A binder for this site has to cover exposed leucine, isoleucine and valine side chains while satisfying the polar groups among them: serines, lysines and the backbone of open loops. Burying nonpolar surface is generally favorable, but burying a polar group without a partner is costly. The target is a GreA/GreB C-terminal domain-containing transcription elongation factor protein from Polaribacter, and the design is an 89-residue helical minibinder. All structures and outcomes here come from computation, and none from experiment.

Target sequence: MKYGQLIIEEKEFLIVEKLLNLNKVVESKTVKSHIFKLQEELRNLTKVVTEKEIPKDVVRLNSSVTVRALDGLWEKTFELVVPSKGNVLENKISLLLPMGTAVFGYAKGDLILWDFPGGIKELKVLEVMQPESITK

Starting design: SEDEEIEKEKEILIEKALSAIEKGKDKSEIIYRVYHAAFFFDKEELGLARELLAILEGLSIDKNESPWGIGDLLYKSKKKLKELIKAEQ

Predicted starting complex, target first:
């Protein structure tokens, strides 16, 4: 990990932590899931920073992210979004999907272990692009 | 506030799931929408949970098909809904 831990902007941390805590069915106690993994990372492996402090190469909500499987056979670019804005056909991937939870707070160049149904895969974050400010 | 935003998110996700089912969207869309709605379910949605589970039980999908991890969402959604229903009995 480029920064040694997840780097998350303070307002985004509050939103994401709140979203994850709403999953209160016993599922998290008896089934280890991608949601549980992110919850553990948020507790134990996260630095919360201000908007001015967050590096531009960190994956945030509304970032455009390019990931590649380490074997080089698979590469995808998507926008990471809150659940209600998700649209797979438009490559808007919800934070609550396995890919979304895997990349959140990681940086360009990072290697991520991702648990696919067919086994664990290593993904590399190739690019992170932040949304531009819209001036009207 | 954050609590109001989260509650609004839940309402939107439920509406999107019901709309996708009512409009006969493809199964990947239905699975995607039900997964996100069910994420927020508790005992107050128990009736809806039973109806959605019945719909999901009639679906099948190749769990290895999507790079986004969508292929496994059917299984996870059914498991979540079954656990909620069992916990309230």

Binder helices 1, 2 and 4 and a loop form the starting interface. Every replacement is made in the binder, and each variant is compared with the working design, the best so far.

## Variant 1: position 83

Glu83→Thr is predicted to be neutral. This helix 4 glutamate only grazes target Val25 and Glu27, and threonine makes no lasting contact, so there is apparently little to lose. Glu83 stays.

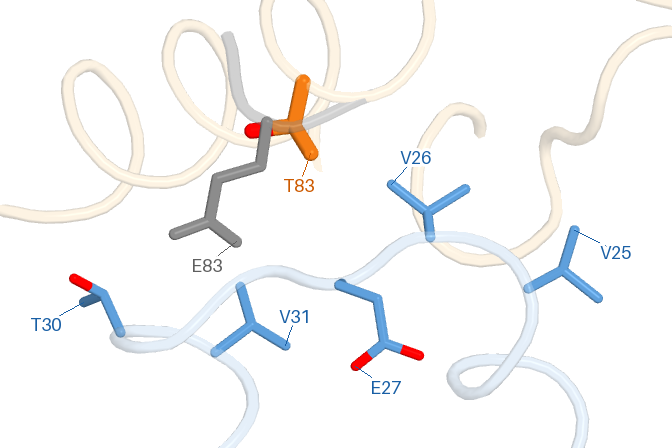
Glu83→Thr near target Val25 and Glu27, with the old side chain in gray, the new one in orange and target residues in blue. The close-ups each come from a single predicted structure, whose polar contacts are dashed; the text counts only contacts that most of the models share.

## Variant 2: position 9

Glu9→Asp gives a predicted loss. From helix 1, glutamate hydrogen-bonds to both the side chain and the backbone of target Ser84. Aspartate has the same charge but is one methylene shorter, and may not reach. The model cannot place this variant reliably, so that explanation is tentative. Glu9 is retained.

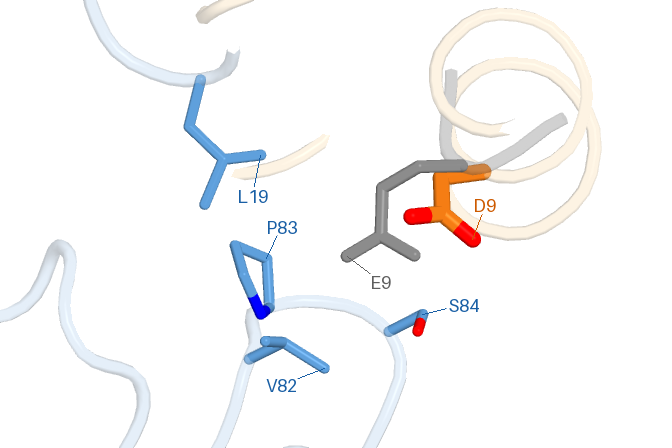
Glu9→Asp with target Val82, Pro83 and Ser84.

## Variant 3: position 72

Asp72→Lys comes out ahead in the prediction. The helix 4 aspartate rests against target Pro117, whereas lysine forms a salt bridge with target Asp115. Reversing the charge near an acidic residue plausibly helps, even though binder Lys76 loses its hydrogen bond to target His34. Lys72 enters the working design.

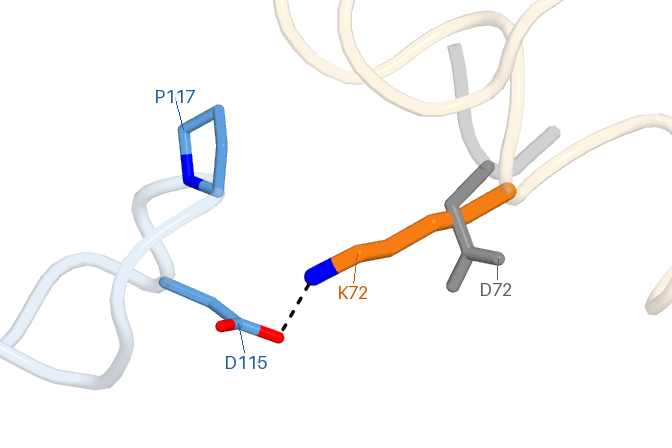
Asp72→Lys with target Asp115 and Pro117.

## Variant 4: position 70

Ile70→Phe is predicted to be deleterious. Both side chains touch target Val88 from helix 4, so the ring finds no new partner, while binder Glu9 and Asn64 lose contact with target Pro83 and Pro117, respectively. The extra bulk may disturb how the binder sits. Ile70 remains.

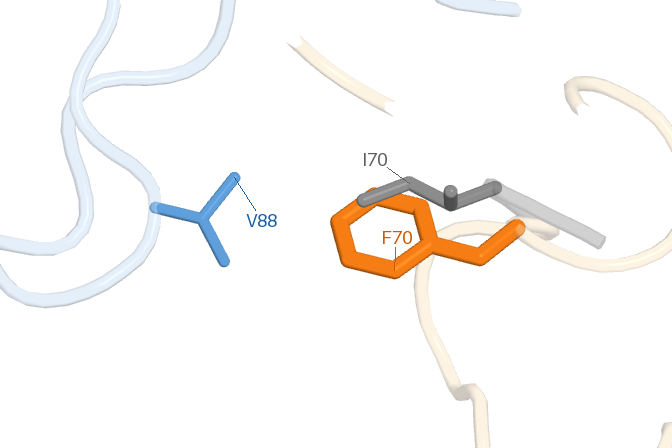
Ile70→Phe beside target Val88.

## Variant 5: position 2

Glu2→Leu brings a predicted gain. At the start of helix 1, glutamate touches only target Lys18, while leucine also reaches Leu14 and Ile15. This face of the target helix, including the hydrocarbon stem of its lysine, seems to suit a nonpolar neighbor. Leu2 is carried forward.

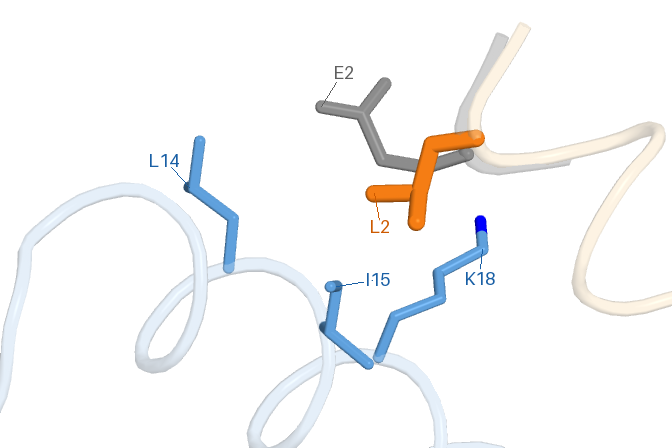
Glu2→Leu with target Leu14, Ile15 and Lys18.

## Variant 6: positions 5, 76 and 80

Together, Glu5→Phe, Lys76→Met and Lys80→Tyr are predicted to be beneficial. In helix 1, Glu5 has no stable partner, but phenylalanine lies against target Ile15, Leu19 and Val82. In helix 4, Met76 keeps the lysine's contact with target His34 and adds Ser33, while Tyr80 stays on target Val25 and gives up a hydrogen bond to Asn23.

Better coverage of nonpolar surface is a reasonable explanation, though no single replacement can be credited. All three join the working design.

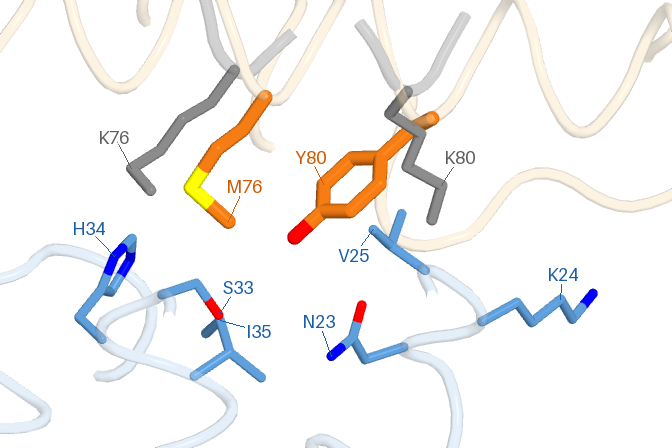
Lys80→Tyr and Lys76→Met with target Asn23, Val25, Ser33 and His34.

## Variant 7: position 33

Arg33→Leu leaves the prediction essentially unchanged. The helix 2 arginine donates a hydrogen bond to the backbone of target Gly86, and leucine makes no persistent contact. Binder Tyr32 now bonds to the backbone at target Pro83 and Gly86, which may compensate. Arg33 is kept.

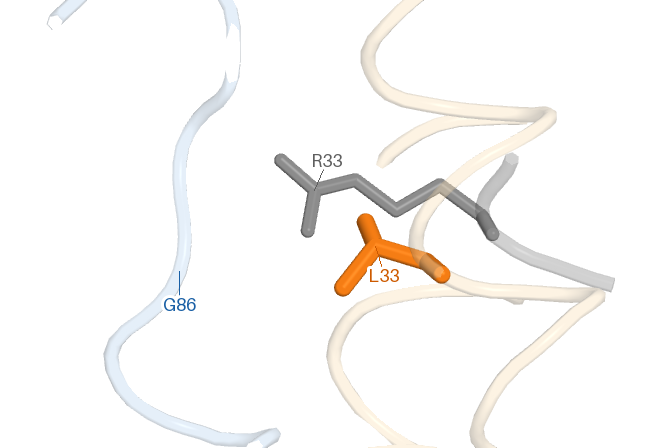
Arg33→Leu near target Gly86.

## Variant 8: position 36

For His36→Asn, the predicted effect is neutral. Asparagine preserves this helix 2 position's hydrogen bond to target Ser94 and its contact with Pro83, but lets go of Leu96 and Leu97. The binder also shifts, with its Tyr32 gaining backbone hydrogen bonds and its Phe39 losing contacts, so the tie may reflect offsetting changes. His36 stays.

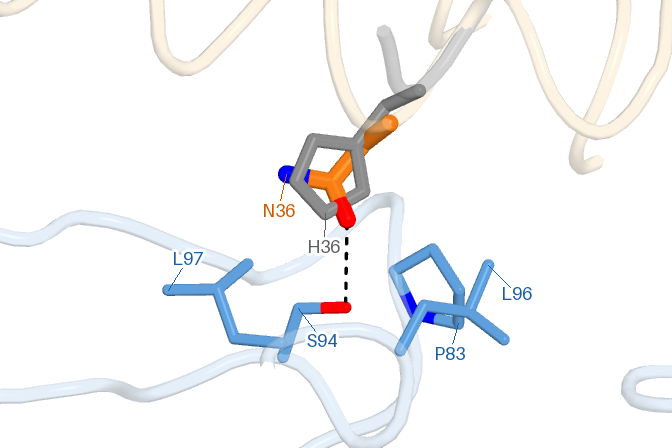
His36→Asn with target Pro83, Ser94, Leu96 and Leu97.

## Variant 9: position 79

Lys79→Thr comes out level in the prediction. Lysine lies against target Val25 from helix 4, whereas the shorter threonine just brushes Val25 and Val31. Binder Tyr80 picks up contacts with target Asn23 and Val26, perhaps making up the difference. The working design keeps Lys79.

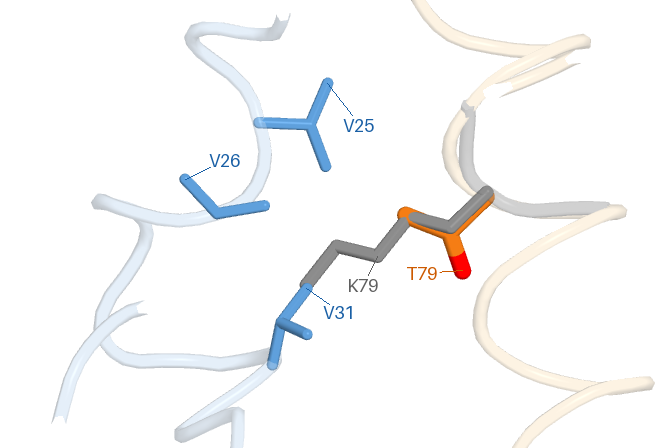
Lys79→Thr with target Val25, Val26 and Val31.

## Variant 10: position 80

Tyr80→Trp yields neither a predicted gain nor a loss. Tryptophan maintains the contact with target Val25 and adds a hydrogen bond to Asn23. An exposed hydrogen bond often contributes little, because it displaces similar bonds to water. Tyr80 is retained.

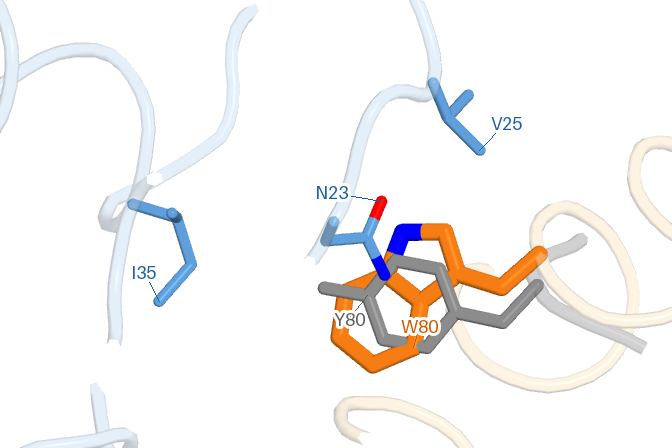
Tyr80→Trp with target Asn23 and Val25.

## Variant 11: position 33

Arg33→Glu is predicted to make no real difference. The bond to the backbone of target Gly86 disappears, and binder Lys16 supplies one instead. Since even a charge reversal is tolerated, the positive charge here appears dispensable. Arg33 remains.

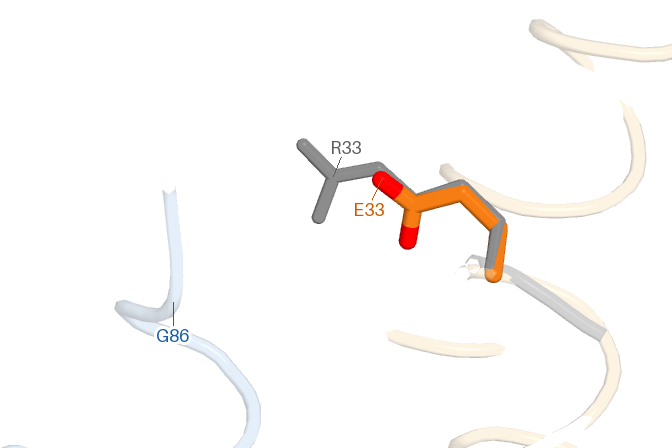
Arg33→Glu near target Gly86.

## Variant 12: position 33

With Arg33→Tyr, the prediction again holds steady. Tyrosine only skims target Gly86. Binder Asp26 and Glu29 gain contact with target Leu89, while binder Phe39 and Phe40 lose Leu19. Basic, acidic, aliphatic and aromatic residues thus fare alike here, and the arginine stays.

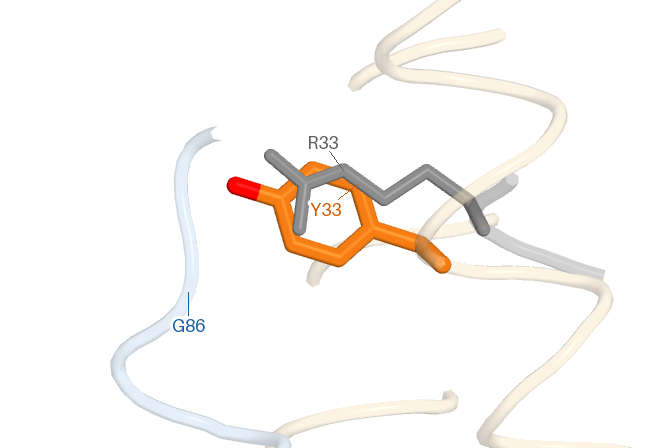
Arg33→Tyr near target Gly86.

## Variant 13: position 80

Tyr80→Ser is neutral in the prediction. Serine hardly reaches target Lys24 and Val25, although the backbone at binder Phe39 and Phe41 now hydrogen-bonds to Lys24. A ring seems unnecessary at position 80, which suggests that the gain in variant 6 owes more to Phe5, Met76 or both. Tyr80 is kept.

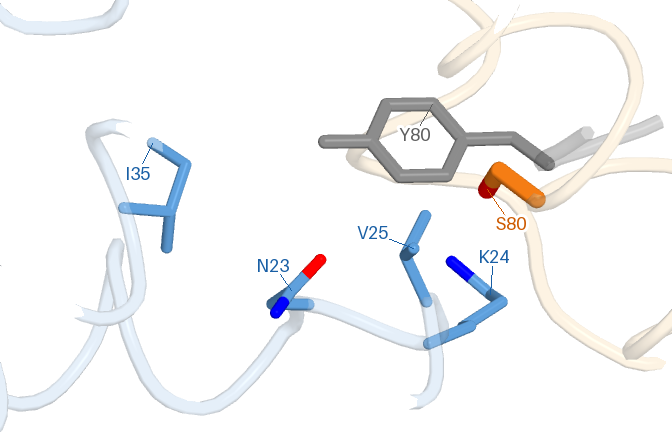
Tyr80→Ser with target Asn23, Lys24 and Val25.

## Variant 14: position 6

Ile6→Val has no appreciable predicted effect. One carbon smaller, valine still meets target Lys18 and Leu22 from helix 1 but no longer reaches Leu19. The binder's phenylalanines also cover that leucine, which may soften the change. Ile6 stays.

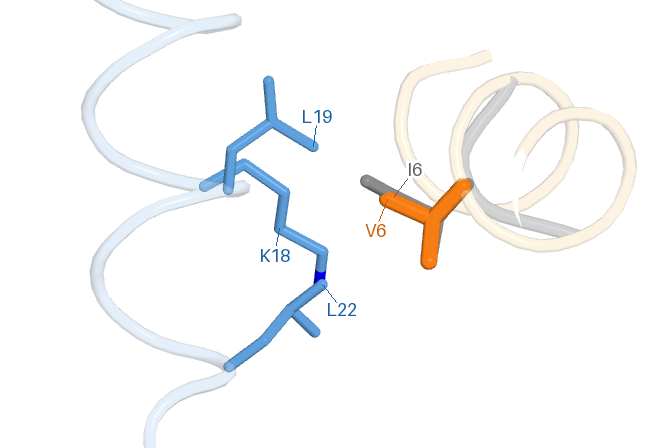
Ile6→Val with target Lys18, Leu19 and Leu22.

## Variant 15: positions 5, 39 and 79

The combination of Phe5→Leu, Phe39→Lys and Lys79→Ser produces a large predicted loss. Leu5 keeps target Ile15 but loses Leu19 and Val82. In helix 2, Phe39 nestles among target Leu19, Leu22, Asn23, Ile35 and Leu96, of which lysine retains only Leu96. Ser79 leaves target Val25 and scarcely meets Ser28.

Putting a charge into the largely hydrophobic surroundings of position 39 is a likely cause, and shortening Lys79 was tolerated in variant 9. Still, these replacements are not tested separately, so the blame cannot be assigned. None is adopted.

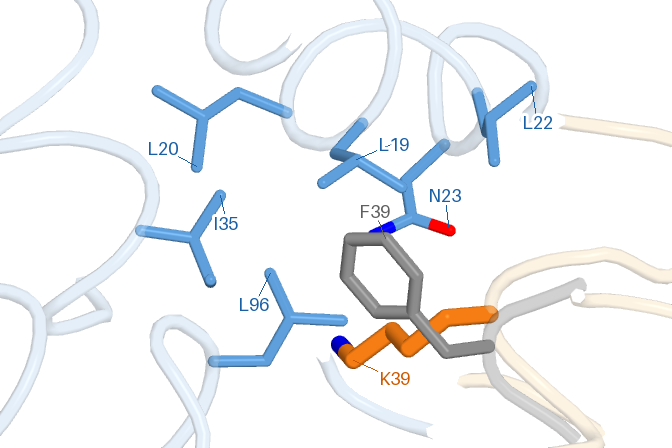
Phe39→Lys with target Leu19, Leu22, Asn23, Ile35 and Leu96.

## Variant 16: position 2

Leu2→Met ties with the working design in the prediction. Leucine in the current model touches target Ile15 and Lys18, and methionine extends to Leu14 as well. Both are nonpolar, and the added reach seems to bring nothing. Leu2 remains.

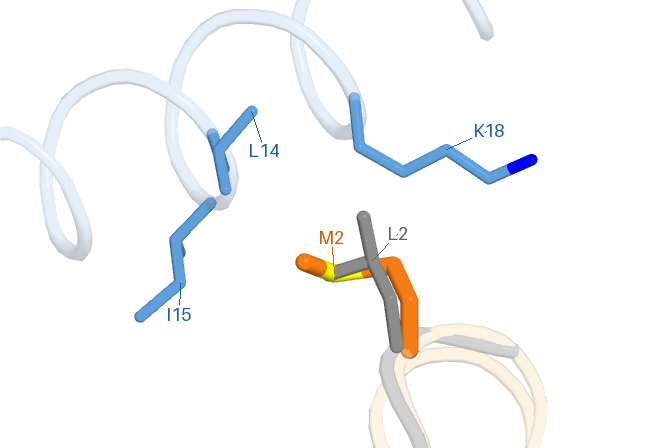
Leu2→Met with target Leu14, Ile15 and Lys18.

## Variant 17: position 13

Leu13→Gln comes out behind in the prediction. From helix 1, leucine covers target Pro83 and Ser84. Glutamine hydrogen-bonds to the Pro83 backbone but loses Ser84, and binder Glu9 and Phe40 slip away from target Val82 and Pro83, respectively. The new bond probably does not repay the lost nonpolar packing. Leu13 is retained.

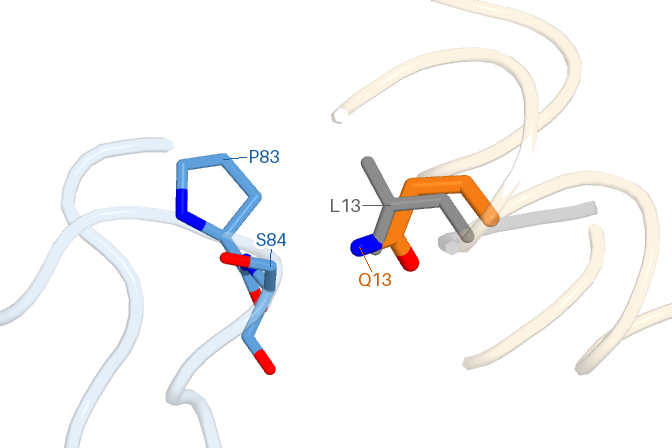
Leu13→Gln with target Pro83 and Ser84.

## Variant 18: position 2

Leu2→Val is predicted to be neutral. Valine touches only target Lys18, just as the original glutamate did. The advantage at this position may therefore come from trading a carboxylate for a nonpolar group, more than from reaching target Ile15. Leu2 stays.

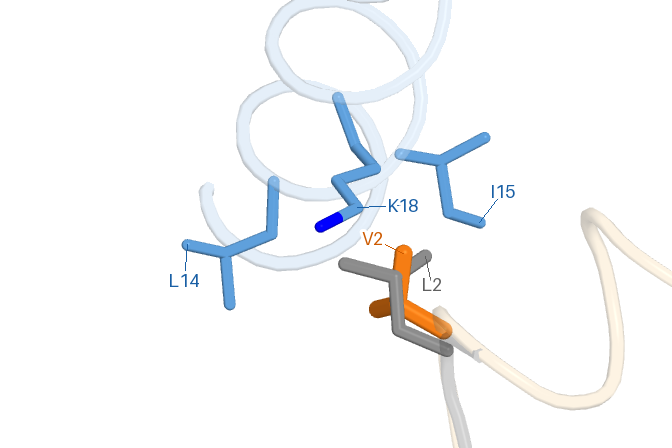
Leu2→Val with target Leu14, Ile15 and Lys18.

## The resulting design

The best design overall is variant 6, which carries Glu2→Leu, Glu5→Phe, Asp72→Lys, Lys76→Met and Lys80→Tyr. It comes out far ahead of the starting design in the prediction, with a confidently modelled interface.

Final design: SLDEFIEKEKEILIEKALSAIEKGKDKSEIIYRVYHAAFFFDKEELGLARELLAILEGLSIDKNESPWGIGKLLYMSKKYLKELIKAEQ

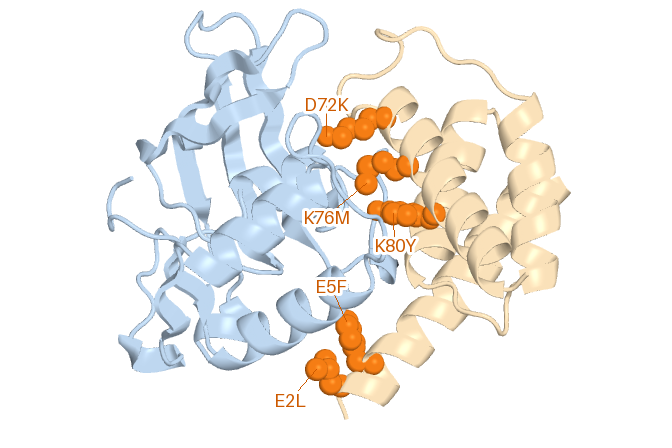
The whole final complex, with the target in pale blue, the binder in pale orange and side chains that differ from the start as orange spheres.

## What this target wants

The predictions favor nonpolar cover over target Ile15, Leu19, Leu22, Val82 and Leu96, supplied by binder Phe5, Ile6, Phe39 and Phe40. The evidence for Phe5 and Phe39 comes from combined replacements, as does that for Met76 beside target His34. Binder Phe40, Tyr35 and Trp68 make extensive contacts but are untested. At binder position 2, leucine, methionine and valine serve about equally.

Around target Pro83 and Ser84, the predictions favor leucine at binder position 13 and the full length of glutamate at 9. Histidine or asparagine at binder position 36 can hydrogen-bond to target Ser94. Lysine is preferred to aspartate at binder position 72, although in the final model it lies against target His34 and the salt bridge is absent, so the reason is uncertain. Binder positions 33, 79, 80 and 83 tolerate the single replacements tried.

The changes to avoid, according to the predictions, are shortening Glu9, making Leu13 polar, placing a bulky ring at position 70, and giving up the phenylalanines at 5 and 39 together.